# Editing an antibody against a DUF2267 protein

The starting design is an antibody Fv set against a largely helical site on a DUF2267 domain-containing protein from Mycobacteriales. Its heavy chain surrounds the target's R72 with acidic side chains, while its light chain reaches E64, S77 and H78. Nothing here is measured: structures and effects on binding alike are computed predictions.

Target: MANEFDTDDREFAYGVLRAWLHTLRDRLPVEAAAHFAAQLPDLIRGVFYAGWDPGGVPVKYNAEAYIARFAREANISHKDVDKAAGAVTAALLHFLPPAQVAKALDQLPNEIRVLLQPQA

Starting design: VH: QVQLQQSGAELMKPGASVKISCKSTGYTFKKSAIEWIKQRPGHGLEWIGEISTDGGYTNYNEKFKGKATFTADTSSNTAYMQLSSLTFEDSAVYYCARDNIRDDPYGMDYWGQGTSVTVSS VL: DIVMTQSPSSLSASLGGRVTITCKASQDIDKYLGWYQHRPGKGPRLLIHYSSRLAPGIPSRFSGGGSGRDYSFNISNLEPEDIATYYCLQYDDGRTFGGGTKLEIK

A model of the two together, with the target as the first chain:
Amino acid sequence: MANEFDTDDREFAYGVLRAWLHTLRDRLPVEAAAHFAAQLPDLIRGVFYAGWDPGGVPVKYNAEAYIARFAREANISHKDVDKAAGAVTAALLHFLPPAQVAKALDQLPNEIRVLLQPQA
Amino acid sequence: QVQLQQSGAELMKPGASVKISCKSTGYTFKKSAIEWIKQRPGHGLEWIGEISTDGGYTNYNEKFKGKATFTADTSSNTAYMQLSSLTFEDSAVYYCARDNIRDDPYGMDYWGQGTSVTVSS
Amino acid sequence: DIVMTQSPSSLSASLGGRVTITCKASQDIDKYLGWYQHRPGKGPRLLIHYSSRLAPGIPSRFSGGGSGRDYSFNISNLEPEDIATYYCLQYDDGRTFGGGTKLEIK
């Protein structure tokens, strides 16, 4: 995770990771969220579940609302969301099976899924 | 009906601290954010920061880091802002506002009535 | 930090008339801009969000537009209750109010 950001920006990296986890979690149905979370390292799984309201998911927001929620939680400009989201996805692929990440992302509308793809 | 009710006017001495409350009714408090805004006499509006009641994170305007501290009590649907080490420049009207972070429209759609803080020796 | 330059700082117009207020951002804010009305003796209220989207319950005589760094706000068919100070607010990165525009009706 820290390898995608310099070490002086650990607080920034955590904020972006948290936003990534929470915006994905809340867009997924409960079963898909739980299945994805089972693949996470223990500490990241704790972050994933923090503040989760499973009775209120999936929150069916569109790409615009997704970007707004991500930017606000990560405290970054809206225009930086796709770069930040792609960076988190790339970092998580060092620890997670690509097929399981793809399975979770396939639950999303195409315009949101594209934002989460690692930058080529 | 959405309402934000703020605590009453405060007369304070320099160096003291003050805590302003903002009680919400008529909506789901836990799924929003509370924004805090300052207006000095003869000046415009200035954003202090926010506290999310959906996940609990805070964001502060850099100018107010160390000056303002936000908390929230979901059992009473009340947000708080504490201002520390008060100076004359902290004399202002302070507003709280609800920001709907889950649904359109995005923005500060409901505001409190304002709380006047006066700092004088 | 994103600076918002709002103009004019004050403005006088006739009932039934039309006014235009502008805000310029120090960088591209991609339409993440709202417009707020602050009437004397009342709390502020949201009129427009995302540059041009009217908030619920706001009359269509209020309108907004713009993109990038340059944004405008219009009131047509001015009414006495429109006497207020108007603010833009960028919310792309943090939040920054413009300096405000005090509207008077002559």

H: and L: mark heavy- and light-chain residues, numbered sequentially along each chain; unprefixed residues belong to the target. Each candidate is compared with its parent, the best design so far.

## H:I101F and L:Y32F

H:I101, in CDR-H3, rests against R72, and L:Y32, in CDR-L1, against H78. With phenylalanine at both, the candidate comes out far behind in the prediction. The model cannot place it reliably, so whether added bulk or the missing hydroxyl matters is unclear.

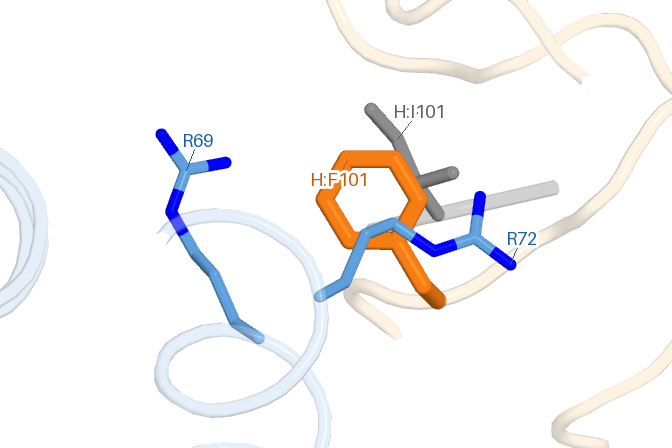
H:I101F beside R69 and R72, with the old side chain gray, the new one orange and target residues blue. In every panel, a dashed line is a polar contact in that particular model; a bond that most other predictions lack is treated as absent in the text.

## H:R102I and H:Y106V

In CDR-H3, H:R102 touches V59 and sits near the positive R69, while H:Y106 contacts A65. The predicted effect is positive, and both edits carry forward. H:I102 only grazes Y61 and A65, and H:V106 finds no steady partner, so the gain may come from relieving charge repulsion.

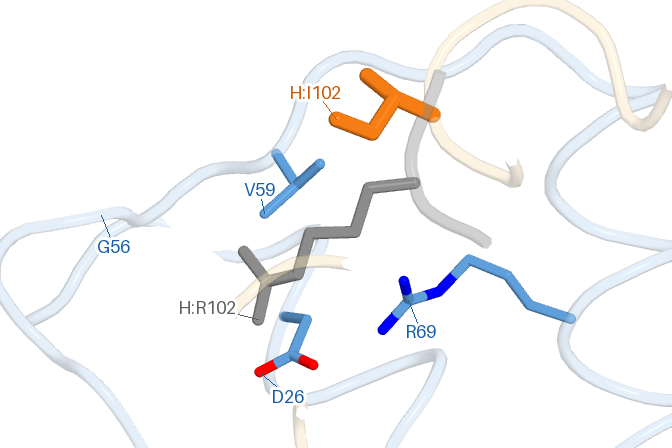
H:R102I with D26, G56, V59 and R69.

## H:G56D, H:I101V and L:D92S

H:G56 brushes R18, and H:I101 now just skims R69 and R72. L:D92, in CDR-L3, hydrogen-bonds to S77 and H78 and forms a salt bridge with K79. This candidate falls behind in the prediction. H:V101 nestles against A68, R69 and R72, but H:D56 holds nothing, and L:S92 keeps only backbone bonds to H78. Losing the K79 salt bridge, and another between H:D54 and R69, may explain it.

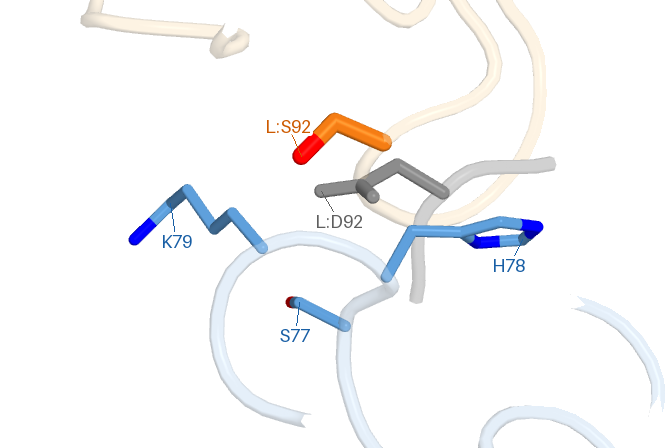
L:D92S with S77, H78 and K79.

## H:K31R and H:I101L

H:K31, in CDR-H1, lightly touches D53, G56 and V59; H:I101 does the same with R69 and R72. The prediction puts the pair ahead, making this the new parent. H:R31 forms a salt bridge with D26, bonds to the backbone of G56 and leans on V59, while H:L101 settles against R69 and R72. Arginine's longer reach and leucine's different branching plausibly improve the fit.

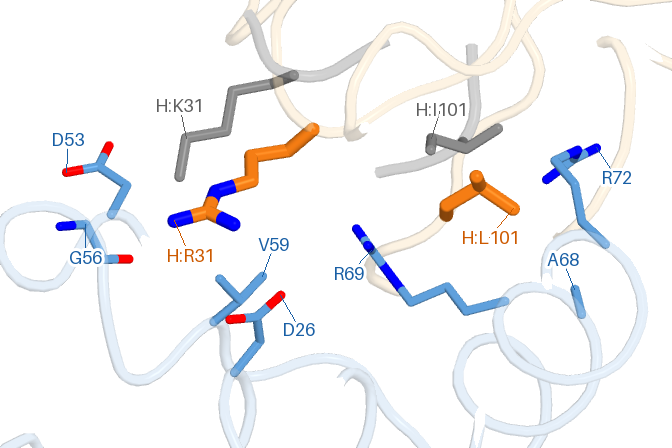
H:K31R and H:I101L with D26, G56, V59, R69 and R72.

## H:D99T and H:D103T

H:D99 forms a salt bridge with R72, while H:D103 grazes N62 and A65. The predicted effect is strongly negative, leaving the parent in place. No dependable binding arrangement emerges. Removing an acid from beside R72 is a plausible cause, though the edits are not separated.

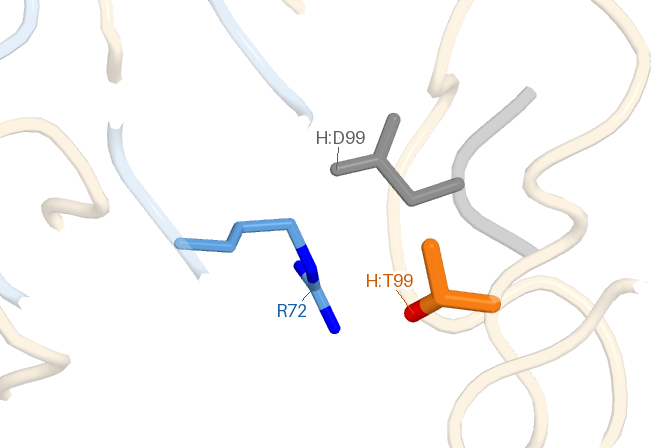
H:D99T beside R72.

## H:G56S, H:Y57F and H:T58I

In CDR-H2, H:Y57 touches and hydrogen-bonds to R18 and E73; its two neighbors have no steady contacts. The trio comes out ahead in the prediction and is kept. H:S56 bonds to R18 through its backbone, H:F57 lies against R72 and E73, and H:I58 still touches nothing consistently. The loop may simply seat better, with serine taking over a polar role.

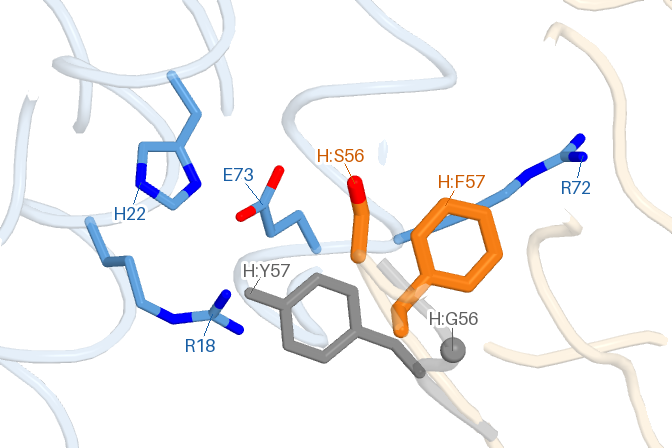
H:Y57F and H:G56S with R18, H22, R72 and E73.

## L:Y91Q and L:R95W

In CDR-L3, L:Y91 lies against H78 and bonds to it through the backbone, while L:R95 puts positive charge near R72. The candidate lands far behind its parent in the prediction. L:W95 contacts R72, but L:Q91 hardly reaches H78, and CDR-H3 loses bonds to R69 and N62. The lost ring or tryptophan's bulk could be responsible.

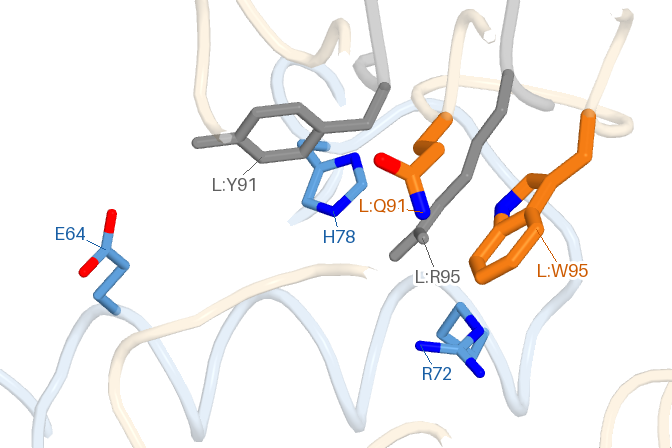
L:Y91Q and L:R95W with E64, R72 and H78.

## H:I102K, L:Y91W and L:D92R

H:I102 touches Y61 and pairs backbones with N62. L:Y91 and L:D92 hold H78, with the aspartate also bridging to K79. Here the predicted effect is sharply negative, and the model finds no trustworthy placement. New positive charges near R69 and K79 probably repel, and tryptophan may crowd H78.

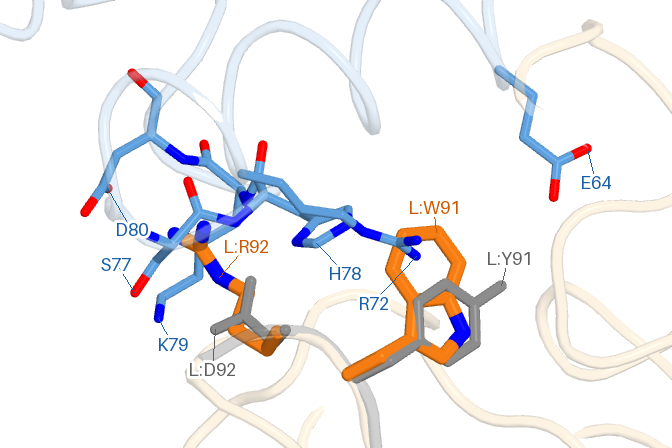
L:D92R and L:Y91W, laid onto the parent's pose, with E64, R72, S77, H78 and K79.

## H:D103E and L:D93N

Both aspartates are peripheral: H:D103 brushes N62 and A65, and L:D93 brushes S77. These conservative edits come out behind in the prediction. L:N93 gains contact with I76 and S77, but H:E103 has no steady partner and H:L101 lets go of R69, suggesting that CDR-H3 is disturbed.

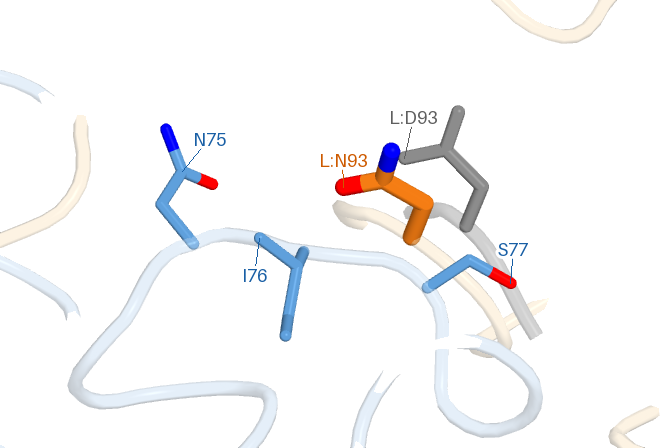
L:D93N with N75, I76 and S77.

## H:F57Y and L:D92S

H:F57 rests on R72 and E73, while L:D92 grips the stretch from S77 to K79. The predicted effect is negative. H:Y57 touches the same residues without adding a hydrogen bond. L:S92 bonds to S77 and H78 but gives up K79, so the missing salt bridge is again a suspect.

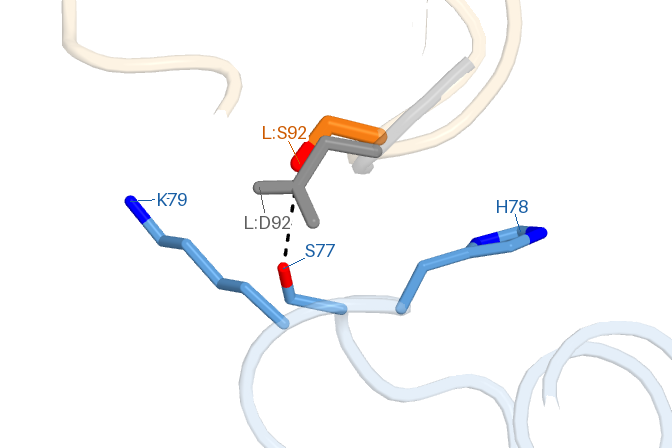
L:D92S with S77, H78 and K79.

## H:F57W and H:V106Y

H:F57 contacts R72 and E73, and H:V106 now sits against E64 and A65. Enlarging both leaves the candidate behind in the prediction. H:W57 keeps the same partners, and H:Y106 adds A68 and a bond to the backbone of A65. H:L101 loses R69, however, so the larger rings may displace useful neighbors.

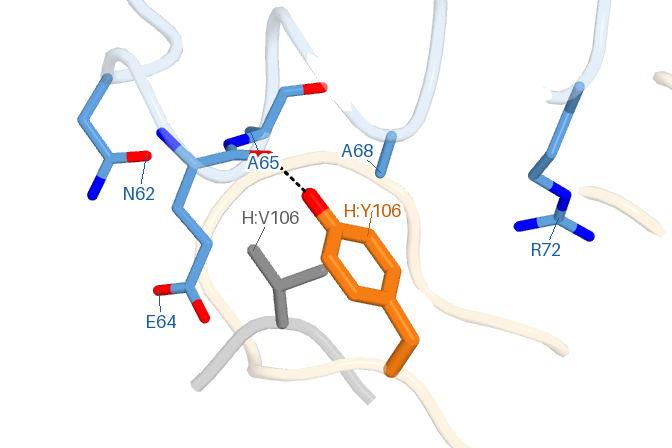
H:V106Y with N62, E64, A65, A68 and R72.

## H:S32Y and L:R95Q

H:S32, in CDR-H1, has no steady target contact, and L:R95 still sits near R72. The prediction places this candidate ahead, and it becomes the parent. H:Y32 makes no steady contact either, and L:Q95 only skims R72, but H:S56 and H:F57 both gain R69. Glutamine probably removes repulsion without tryptophan's bulk, though H:Y32 could help indirectly.

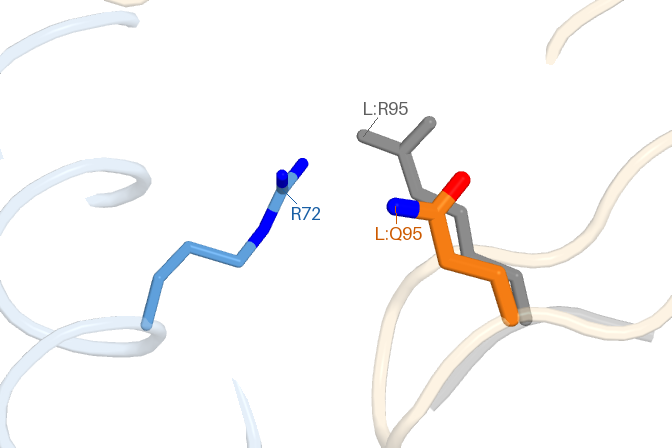
L:R95Q beside R72.

## H:S56I and H:V106Y

H:S56 hydrogen-bonds to R18, R69 and E73, while H:V106 touches E64 and A65. The predicted effect is large and negative. H:I56 contacts H22, G51 and E73 but makes none of those bonds, and H:Y106 touches only A65. Isoleucine likely suits these charged surroundings poorly, and the tyrosine may add to the cost.

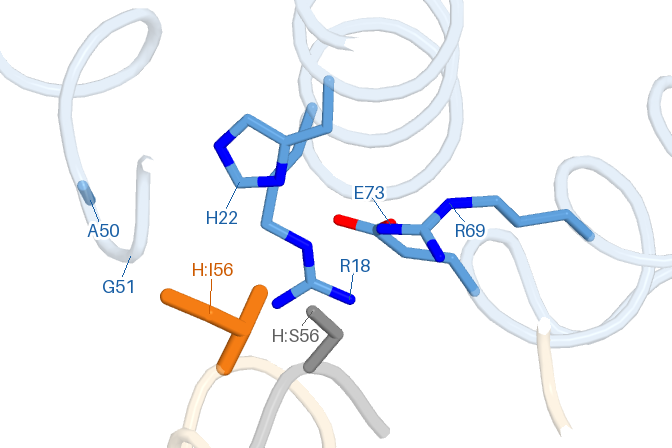
H:S56I with R18, H22, G51, R69 and E73.

## H:D99N and L:D93M

H:D99 pairs with R72, and L:D93 grazes S77. This candidate trails its parent in the prediction. L:M93 lies against I76 and S77, but H:N99 scarcely meets R72. Asparagine keeps aspartate's shape without its charge, so the lost salt bridge is a likely cause.

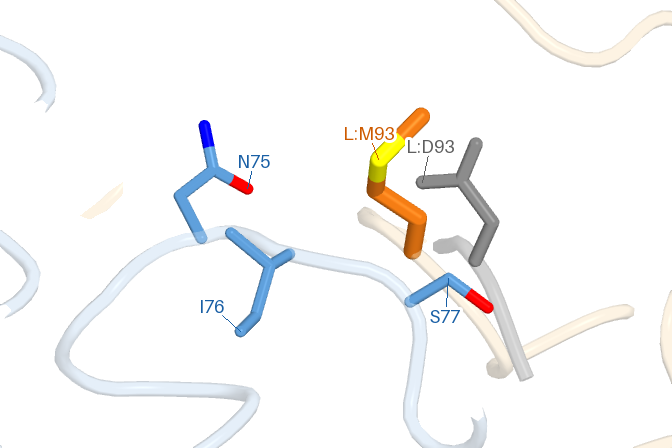
L:D93M with N75, I76 and S77.

## L:Y32H and L:H49K

L:Y32 spans I67, H78 and K79, and the framework residue L:H49 hydrogen-bonds to E64. The pair comes out far behind in the prediction. L:H32 retains only H78, and L:K49 finds no steady partner despite carrying the opposite charge to E64. The smaller ring and lost bond may loosen the whole interface, since H:K30 and H:R31 also lose contacts.

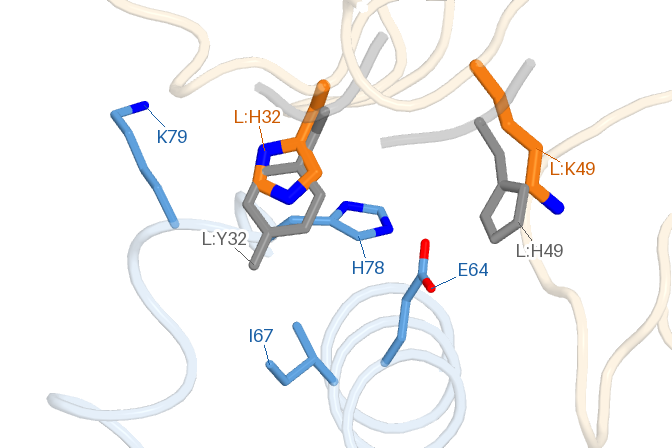
L:Y32H and L:H49K with E64, I67, H78 and K79.

## The final design

The best design is the candidate that adds H:S32Y and L:R95Q, on top of H:K31R, H:G56S, H:Y57F, H:T58I, H:I101L, H:R102I and H:Y106V. It comes out far ahead of the start in the prediction, with a confidently modelled interface.

Final design: VH: QVQLQQSGAELMKPGASVKISCKSTGYTFKRYAIEWIKQRPGHGLEWIGEISTDGSFINYNEKFKGKATFTADTSSNTAYMQLSSLTFEDSAVYYCARDNLIDDPVGMDYWGQGTSVTVSS VL: DIVMTQSPSSLSASLGGRVTITCKASQDIDKYLGWYQHRPGKGPRLLIHYSSRLAPGIPSRFSGGGSGRDYSFNISNLEPEDIATYYCLQYDDGQTFGGGTKLEIK

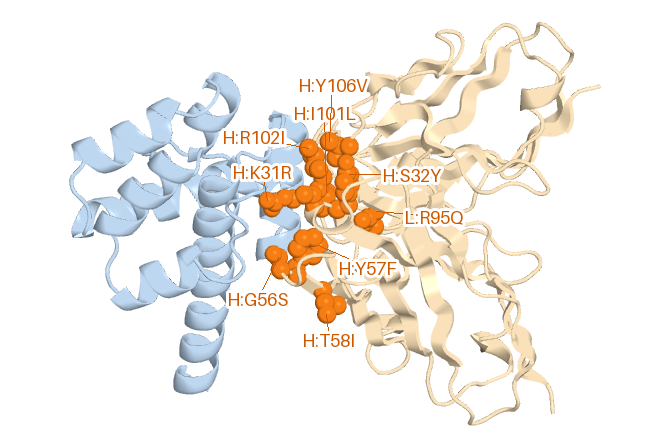
The final complex, with the target pale blue, the binder pale orange and side chains that differ from the start as orange spheres.

## What this target wants

Because every candidate combines edits, preferences at single positions remain inferences. The predictions favor acids facing the target's basic residues: H:E35, H:E50 and H:D99 at R72, H:D54 at R69, and L:D92 at K79. Basic side chains fit opposite its acids, with H:K30 at D53, H:R31 at D26 and L:R53 at E64.

Between these charges, the predictions favor a small polar serine at H:56, phenylalanine at H:57, and aliphatic leucine, isoleucine and valine at H:101, H:102 and H:106. Tyrosines at L:32 and L:91 flank H78, and L:H49 bonds to E64.

They argue against positive charge at H:102, L:92 and L:95, against removing the acids at H:99 and L:92, and against large rings at H:101, H:106 and L:95. Extra contact alone is a poor guide, since several candidates gain it locally and still fall behind.